Binder edits against the Bacillaceae protein RBAM_037570

The target is MAP/microtubule affinity-regulating kinase 3 RBAM_037570, from Bacillaceae.

Target sequence: MKRFFSENFFQNSENKKVLEDYPLIGKGKDGEVYLLTPNQCIKYFFEEETCKKELAAFQIGQVSPVIPRLHEYGDHYIVMEYVQGTSLASHIKTEKSLSAELTAAVLNMLDELKDLGFTRWDAEIRHILINEDGELKVIDHKRAFSSDARVPVKLLKGLEKYGLAAEFLTTVKKLDPSRYLEWQLHMQVSENPHM

Starting minibinder sequence: MESIRELIEEQIAVLKYLRDNAALFVDDDEWMDEYFERAEKRAAESEDGAEEEAYAGYGPTSPVSLFEDEKEAQIDALEAILKAL

Folding the sequences together gives this model.
């Protein structure tokens, strides 16, 4: 398999300039994401430690279809599958609805994250990607093991922005009554935090 | 009488609760609207604009994520103090 870079290529920060020839598709506190090919992107990390955290989650996640394929990595970068399609956020912003089929897919995605051992099995709706085949992929895993989730509050808050949280939970109750009850119990506890 | 160690441990527990439930304490609605406006502008200026909109999730760090980072840094600092005790 042909590599794009040597594992230590970006230890020299001047070498980051090579990435400037590629489309920048993301920029945040932790690094930048560039499109390398129609099917592959690279996340460059400003800090090696942040890269190690996200890479650990990616490596563990390769057994699950909801984690983008890992193609290559080094001390400051990860080359991963570029998911063709749209985010859940863009989907619901446009459609103003959430089908029972898509809700079931989201529930399955959450289960996949739990089964991987991610203590933070929650995601923002902009980090849940829907590929051209309708399959879900989740990005941004640096906190997979450094946070706990009892209820997917990020997901639910994102859905609430578009008025879809109640509809989603109604469908969850129909598809998985025990999970719905478990979430209700934990939401009651979370509503009364000790400070 | 509560020890200094116990007081620090209690604060760490509070900070962990805030980090783990950040979306309950930070309102991202206006930020998300601005985020989509920027993504749509970049898509309109790009030869492959649909790609940019689809990958808006790779965009800038959200207020919720910044809040989480702040609490994690506070936890790290307090945990370092505990190790020095």

All structures, and all verdicts on whether an edit helps, harms or preserves binding, are computed rather than measured.

Trial 1 makes D27E, M32Q and D33E in the starting binder, our initial template. D27 lies in a loop with no stable contact, while in helix 2, M32 rests against target K161 and D33 forms a salt bridge to it. Predicted affinity decreases sharply. The variant has no reliable pose. Making the packing residue polar and lengthening the acid may disturb the hold on that lysine, but no single edit can be blamed.

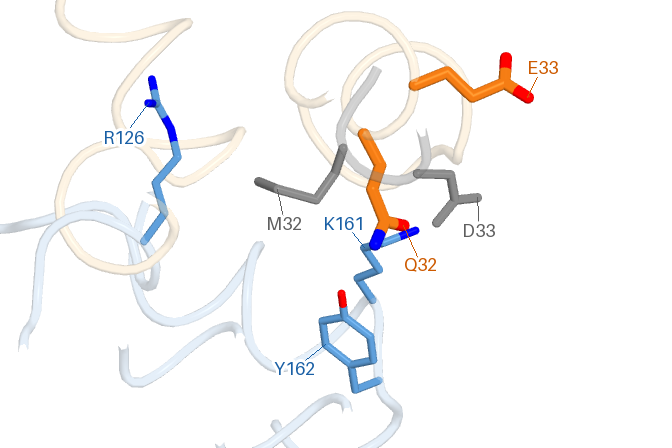
M32Q and D33E overlaid on the template pose near target R126, K161 and Y162, with old side chains gray, new ones orange and target residues blue. Throughout, dashed lines are the polar contacts of just the one model drawn; the text goes by what most predictions agree on, which may be fewer bonds.

Trial 2 makes D69Y in helix 4, where the aspartate forms salt bridges with target K29, K142 and R143. The calculation strongly disfavors the edit. The binder can no longer be placed with confidence, probably because a bulky, neutral ring cannot replace an acid among three positive charges.

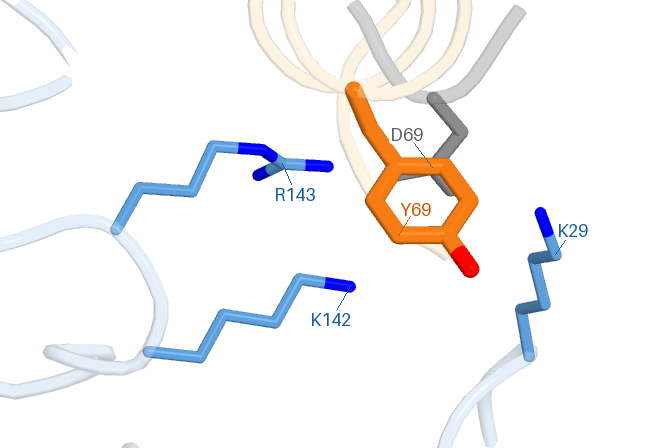
D69Y overlaid on the template pose, with target K29, K142 and R143.

Trial 3 makes D20Y in helix 1. The aspartate hydrogen-bonds to target S147 and the backbone of target D148, close to the latter's negative charge. Predicted affinity is essentially unchanged, and the template stays. The tyrosine lies against target D148, A149 and R150 and bonds to the target backbone at R150 and V151. New contacts and relief of repulsion seem to offset the lost bonds.

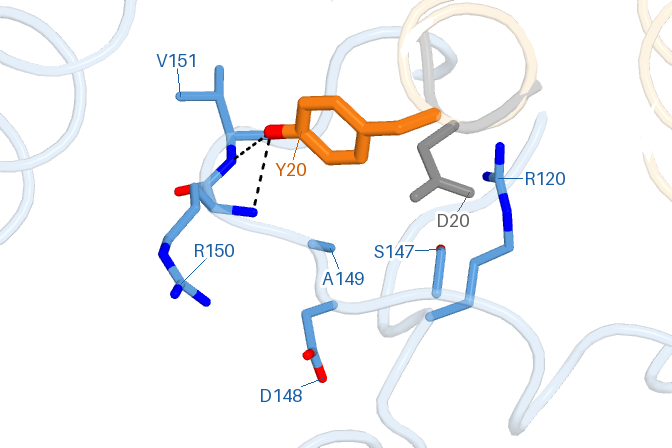
D20Y with target R120, S147, D148, A149, R150 and V151.

Trial 4 makes Y17M in helix 1, replacing a tyrosine that hydrogen-bonds to the backbone of target S190. The edit is predicted to weaken binding greatly. No dependable pose emerges. Methionine lacks the hydroxyl for that bond, a plausible cause, though the ring may also support the binder's fold.

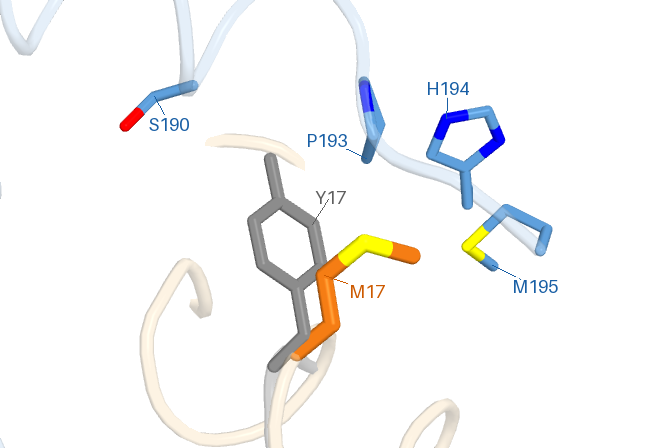
Y17M overlaid on the template pose, with target S190, P193, H194 and M195.

Trial 5 combines V26F, at a loop position without a lasting contact, with M32K and D33Q, at the helix 2 pair that holds target K161. The variant underperforms badly in silico. Its placement is uncertain. Adding a positive charge and removing an acid beside a lysine is likely unfavorable, although the phenylalanine could also contribute.

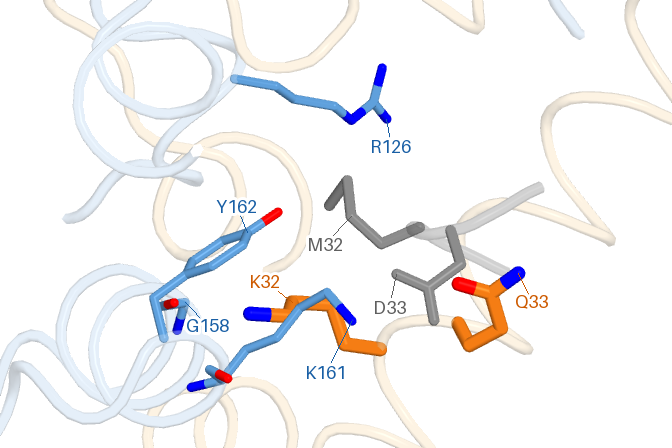
M32K and D33Q overlaid on the template pose, with target R126, G158, K161 and Y162.

Trial 6 makes Y35A in helix 2, where the ring leans on target R126. Predicted affinity decreases steeply. The calculation finds no convincing pose. An aromatic ring offers arginine a broad surface, which alanine is presumably too small to supply.

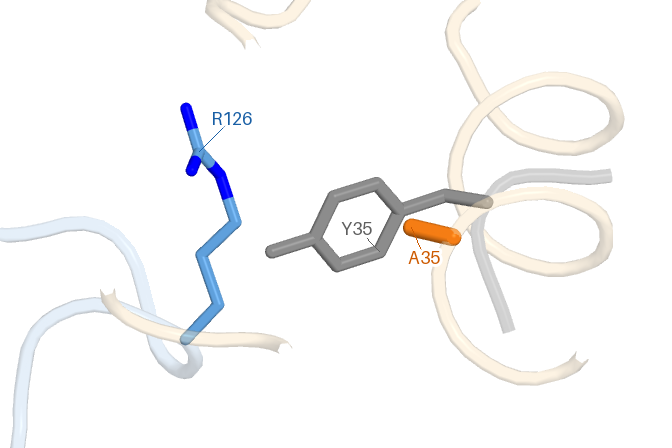
Y35A with target R126.

Trial 7 makes G57A in helix 3, where glycine only grazes target R126, H127 and I139. The edit is predicted to strengthen binding and enters the template. Alanine keeps those light contacts and also brushes target L129. Binder E53 gains hydrogen bonds to target S87 and S90, while binder D29 loses its packing against target K161. The methyl group may fill a small gap and steady the helix, since alanine favors helices more than glycine does.

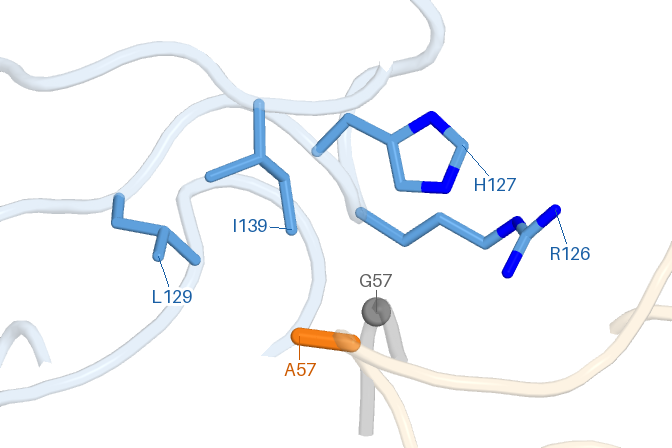
G57A with target R126, H127, L129 and I139.

Trial 8 combines D20K and N21Q in helix 1 with V64L in helix 4. D20 bonds to target S147 and D148, N21 skims target V153 and S190, and V64 skims target E124 and K154. The set is predicted to impair binding severely. Without a trustworthy pose, the cause stays open: lysine may forfeit the aspartate's bonds without tyrosine's compensating contacts, or leucine may crowd the interface.

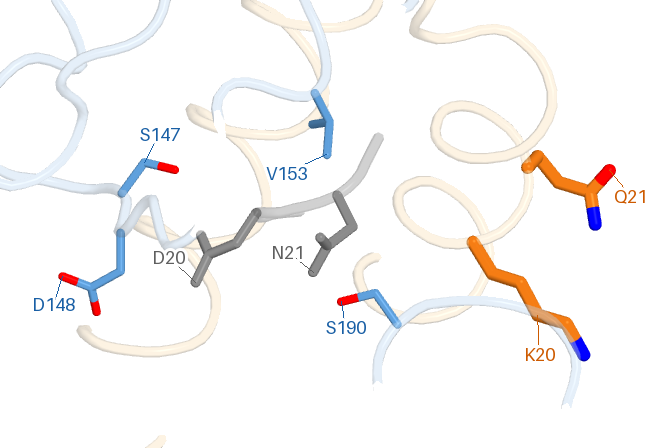
D20K and N21Q overlaid on the template pose, with target S147, D148, V153 and S190.

Trial 9 makes N21R, D27Q and E53K. N21 lightly touches target V153 and S190, as loop residue D27 does target K157. E53, in helix 3, rests on target T86 and bonds to target S87 and S90. The variant performs on a par with the template in silico and is not kept. Binder K53 loses those bonds but lies against target G85 and T86, and the other two positions remain marginal. Added packing elsewhere, including binder A57 against target L129, may compensate.

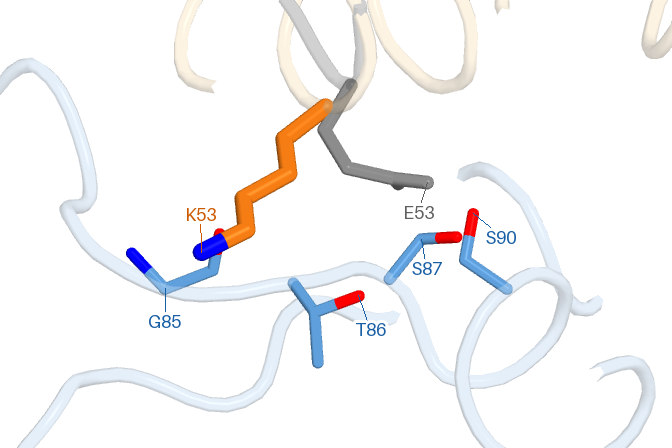
E53K with target G85, T86, S87 and S90.

Trial 10 makes L24R in helix 1, where leucine sits against target V153. The edit is heavily disfavored by the calculation. Arginine still reaches that valine, but binder Y35 loses its packing against target R126 and binder E53 loses a bond to target S87. A positive charge may suit this nonpolar spot poorly, though the local contacts do not explain so large a drop.

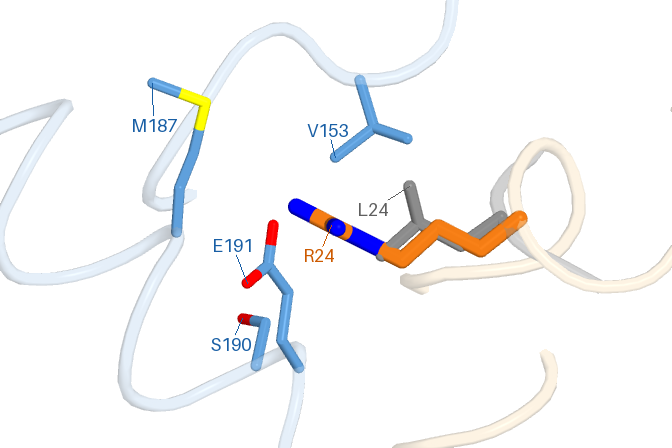
L24R with target V153, M187, S190 and E191.

Trial 11 makes Y55L in helix 3. The tyrosine presses against target I25, and their backbones share a hydrogen bond. Predicted binding holds about level, so the template is retained. Leucine keeps the packing without the bond, and binder D29 gains a salt bridge to target K161. A nonaromatic hydrophobic side chain appears adequate here.

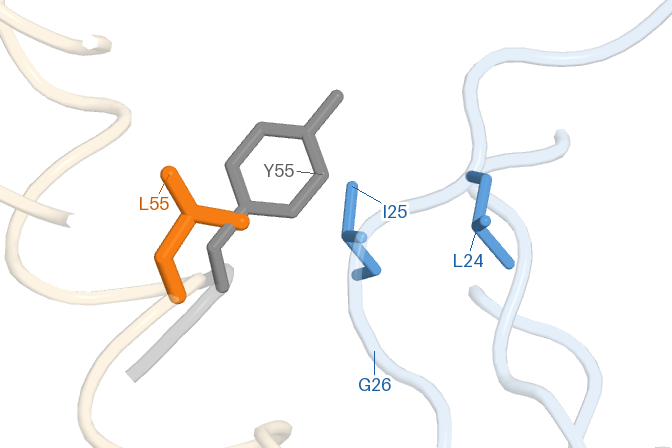
Y55L with target L24, I25 and G26.

Trial 12 makes L24Y, again replacing the binder leucine beside target V153. The calculation shows no real preference, and leucine stays. Tyrosine spreads across target V153, K157 and E191, but the backbones of binder A23 and V26 lose their bonds to target K157. Since a large ring is tolerated, charge seems a likelier problem than size for arginine at this position.

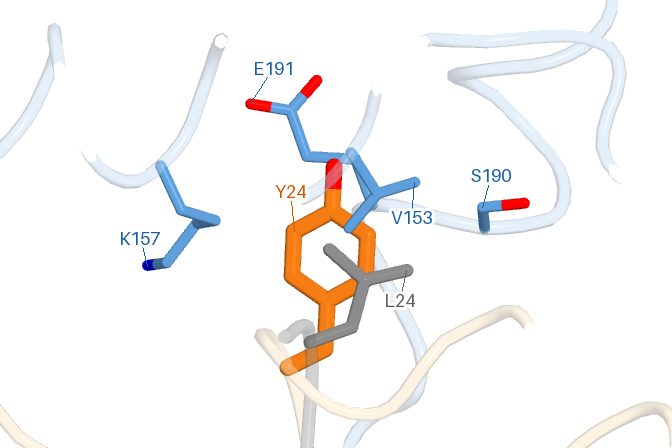
L24Y with target V153, K157, S190 and E191.

Trial 13 makes D48Y in a loop, at a residue with no persistent target contact. The edit is predicted to weaken binding by a wide margin. No reliable pose remains, and the contacts offer no explanation. The aspartate may help shape the binder's loop.

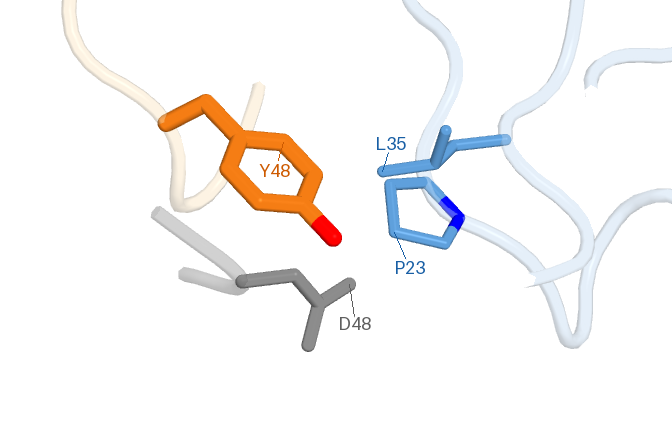
D48Y overlaid on the template pose, with target P23 and L35.

Trial 14 makes A56I in helix 3, where alanine just reaches target R126. Predicted affinity increases, and the edit joins G57A in the template. Isoleucine lightly contacts target S87, S90 and R126. Among other shifts, binder R19 gains a salt bridge to target D148, while binder L24 loses its packing against target V153. The larger side chain may fill spare room, although such light contacts explain the gain only partly.

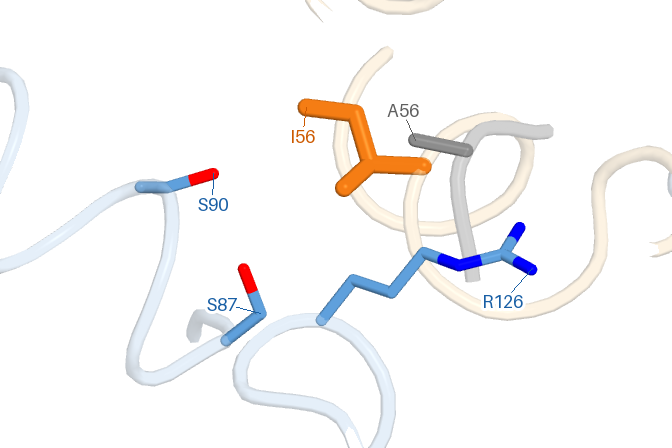
A56I with target S87, S90 and R126.

Trial 15 makes D28Q in the loop before helix 2, where aspartate forms a salt bridge with target K157. The variant greatly underperforms the template in silico. Glutamine finds no stable partner, the pose shifts, and binder R19 and D20 lose polar links to target S147 and D148. The bridge probably helps hold this particular template in position.

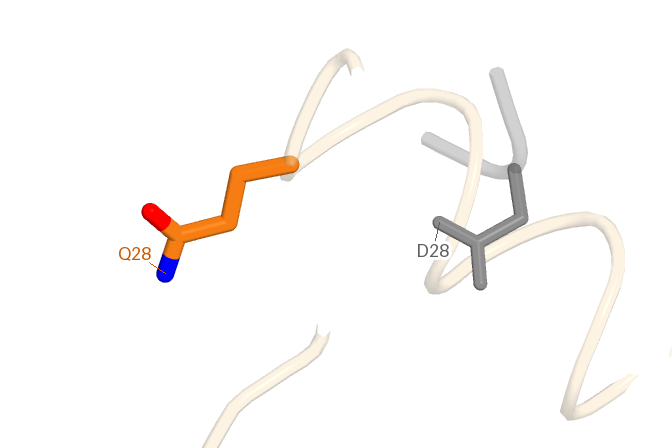
D28Q with the old binder overlaid on the new pose and no target residue near enough to draw.

Trial 16 combines D28Q with A50V and E51T in the loop before helix 3. D28 pairs with target K157, A50 grazes target P23 and I25, and E51 has no consistent contact. The combination is predicted to improve binding and becomes the template. Binder V50 nestles against target P23 and I25, binder T51 brushes target Y82, and binder Q28 brushes target E124. Binder L24 now lies against target V153 and K157. Because D28Q alone is disfavored, the other two edits apparently offset or alter its effect. Valine's packing is a plausible reason, but its share cannot be separated from threonine's.

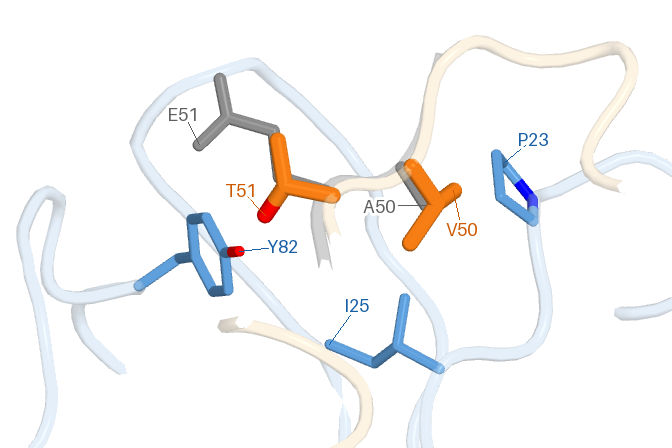
A50V and E51T with target P23, I25 and Y82.

The best design overall carries D28Q, A50V, E51T, A56I and G57A. It is strongly favored over the start by the calculation, and its interface is predicted with confidence.

Final sequence: MESIRELIEEQIAVLKYLRDNAALFVDQDEWMDEYFERAEKRAAESEDGVTEEAYIAYGPTSPVSLFEDEKEAQIDALEAILKAL

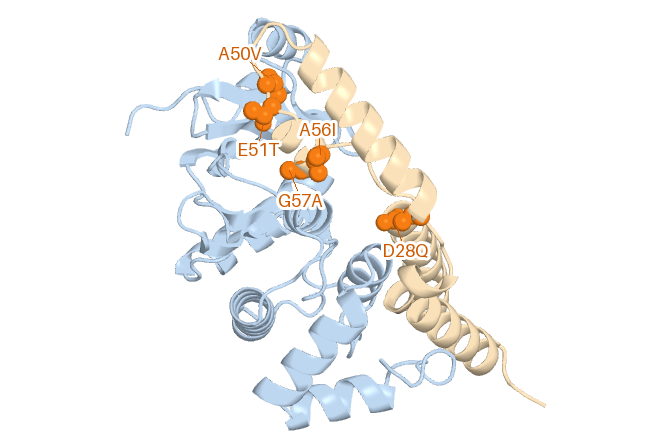
The whole final complex, with the target pale blue, the binder pale orange and side chains that differ from the start as orange spheres.

The predictions favor a binder that meets this target's positive charges with acids: binder D69 among target K29, K142 and R143, binder E68 beside target R143 and K154, and binder D33, supported by nonpolar M32, at target K161. Of these, only D69 is tested alone. They also favor tyrosine at binder position 35, against target R126, and at position 17, where it starts out bonded to the target backbone.

Around helix 3, the predictions favor added nonpolar bulk, with alanine at binder position 57, isoleucine at 56, and valine at 50 together with threonine at 51. Nearby, the unedited binder Y58 sits among target I25, V33, C41, Y82 and I139. Binder positions 24 and 55 accept leucine or tyrosine, and position 20 accepts aspartate or tyrosine.

The predictions argue against tyrosine at binder positions 48 or 69, arginine at 24, removing the rings at 17 or 35, and the tested combinations that replace M32 and D33. Glutamine in place of the acid at 28 is favored only in the company of A50V and E51T.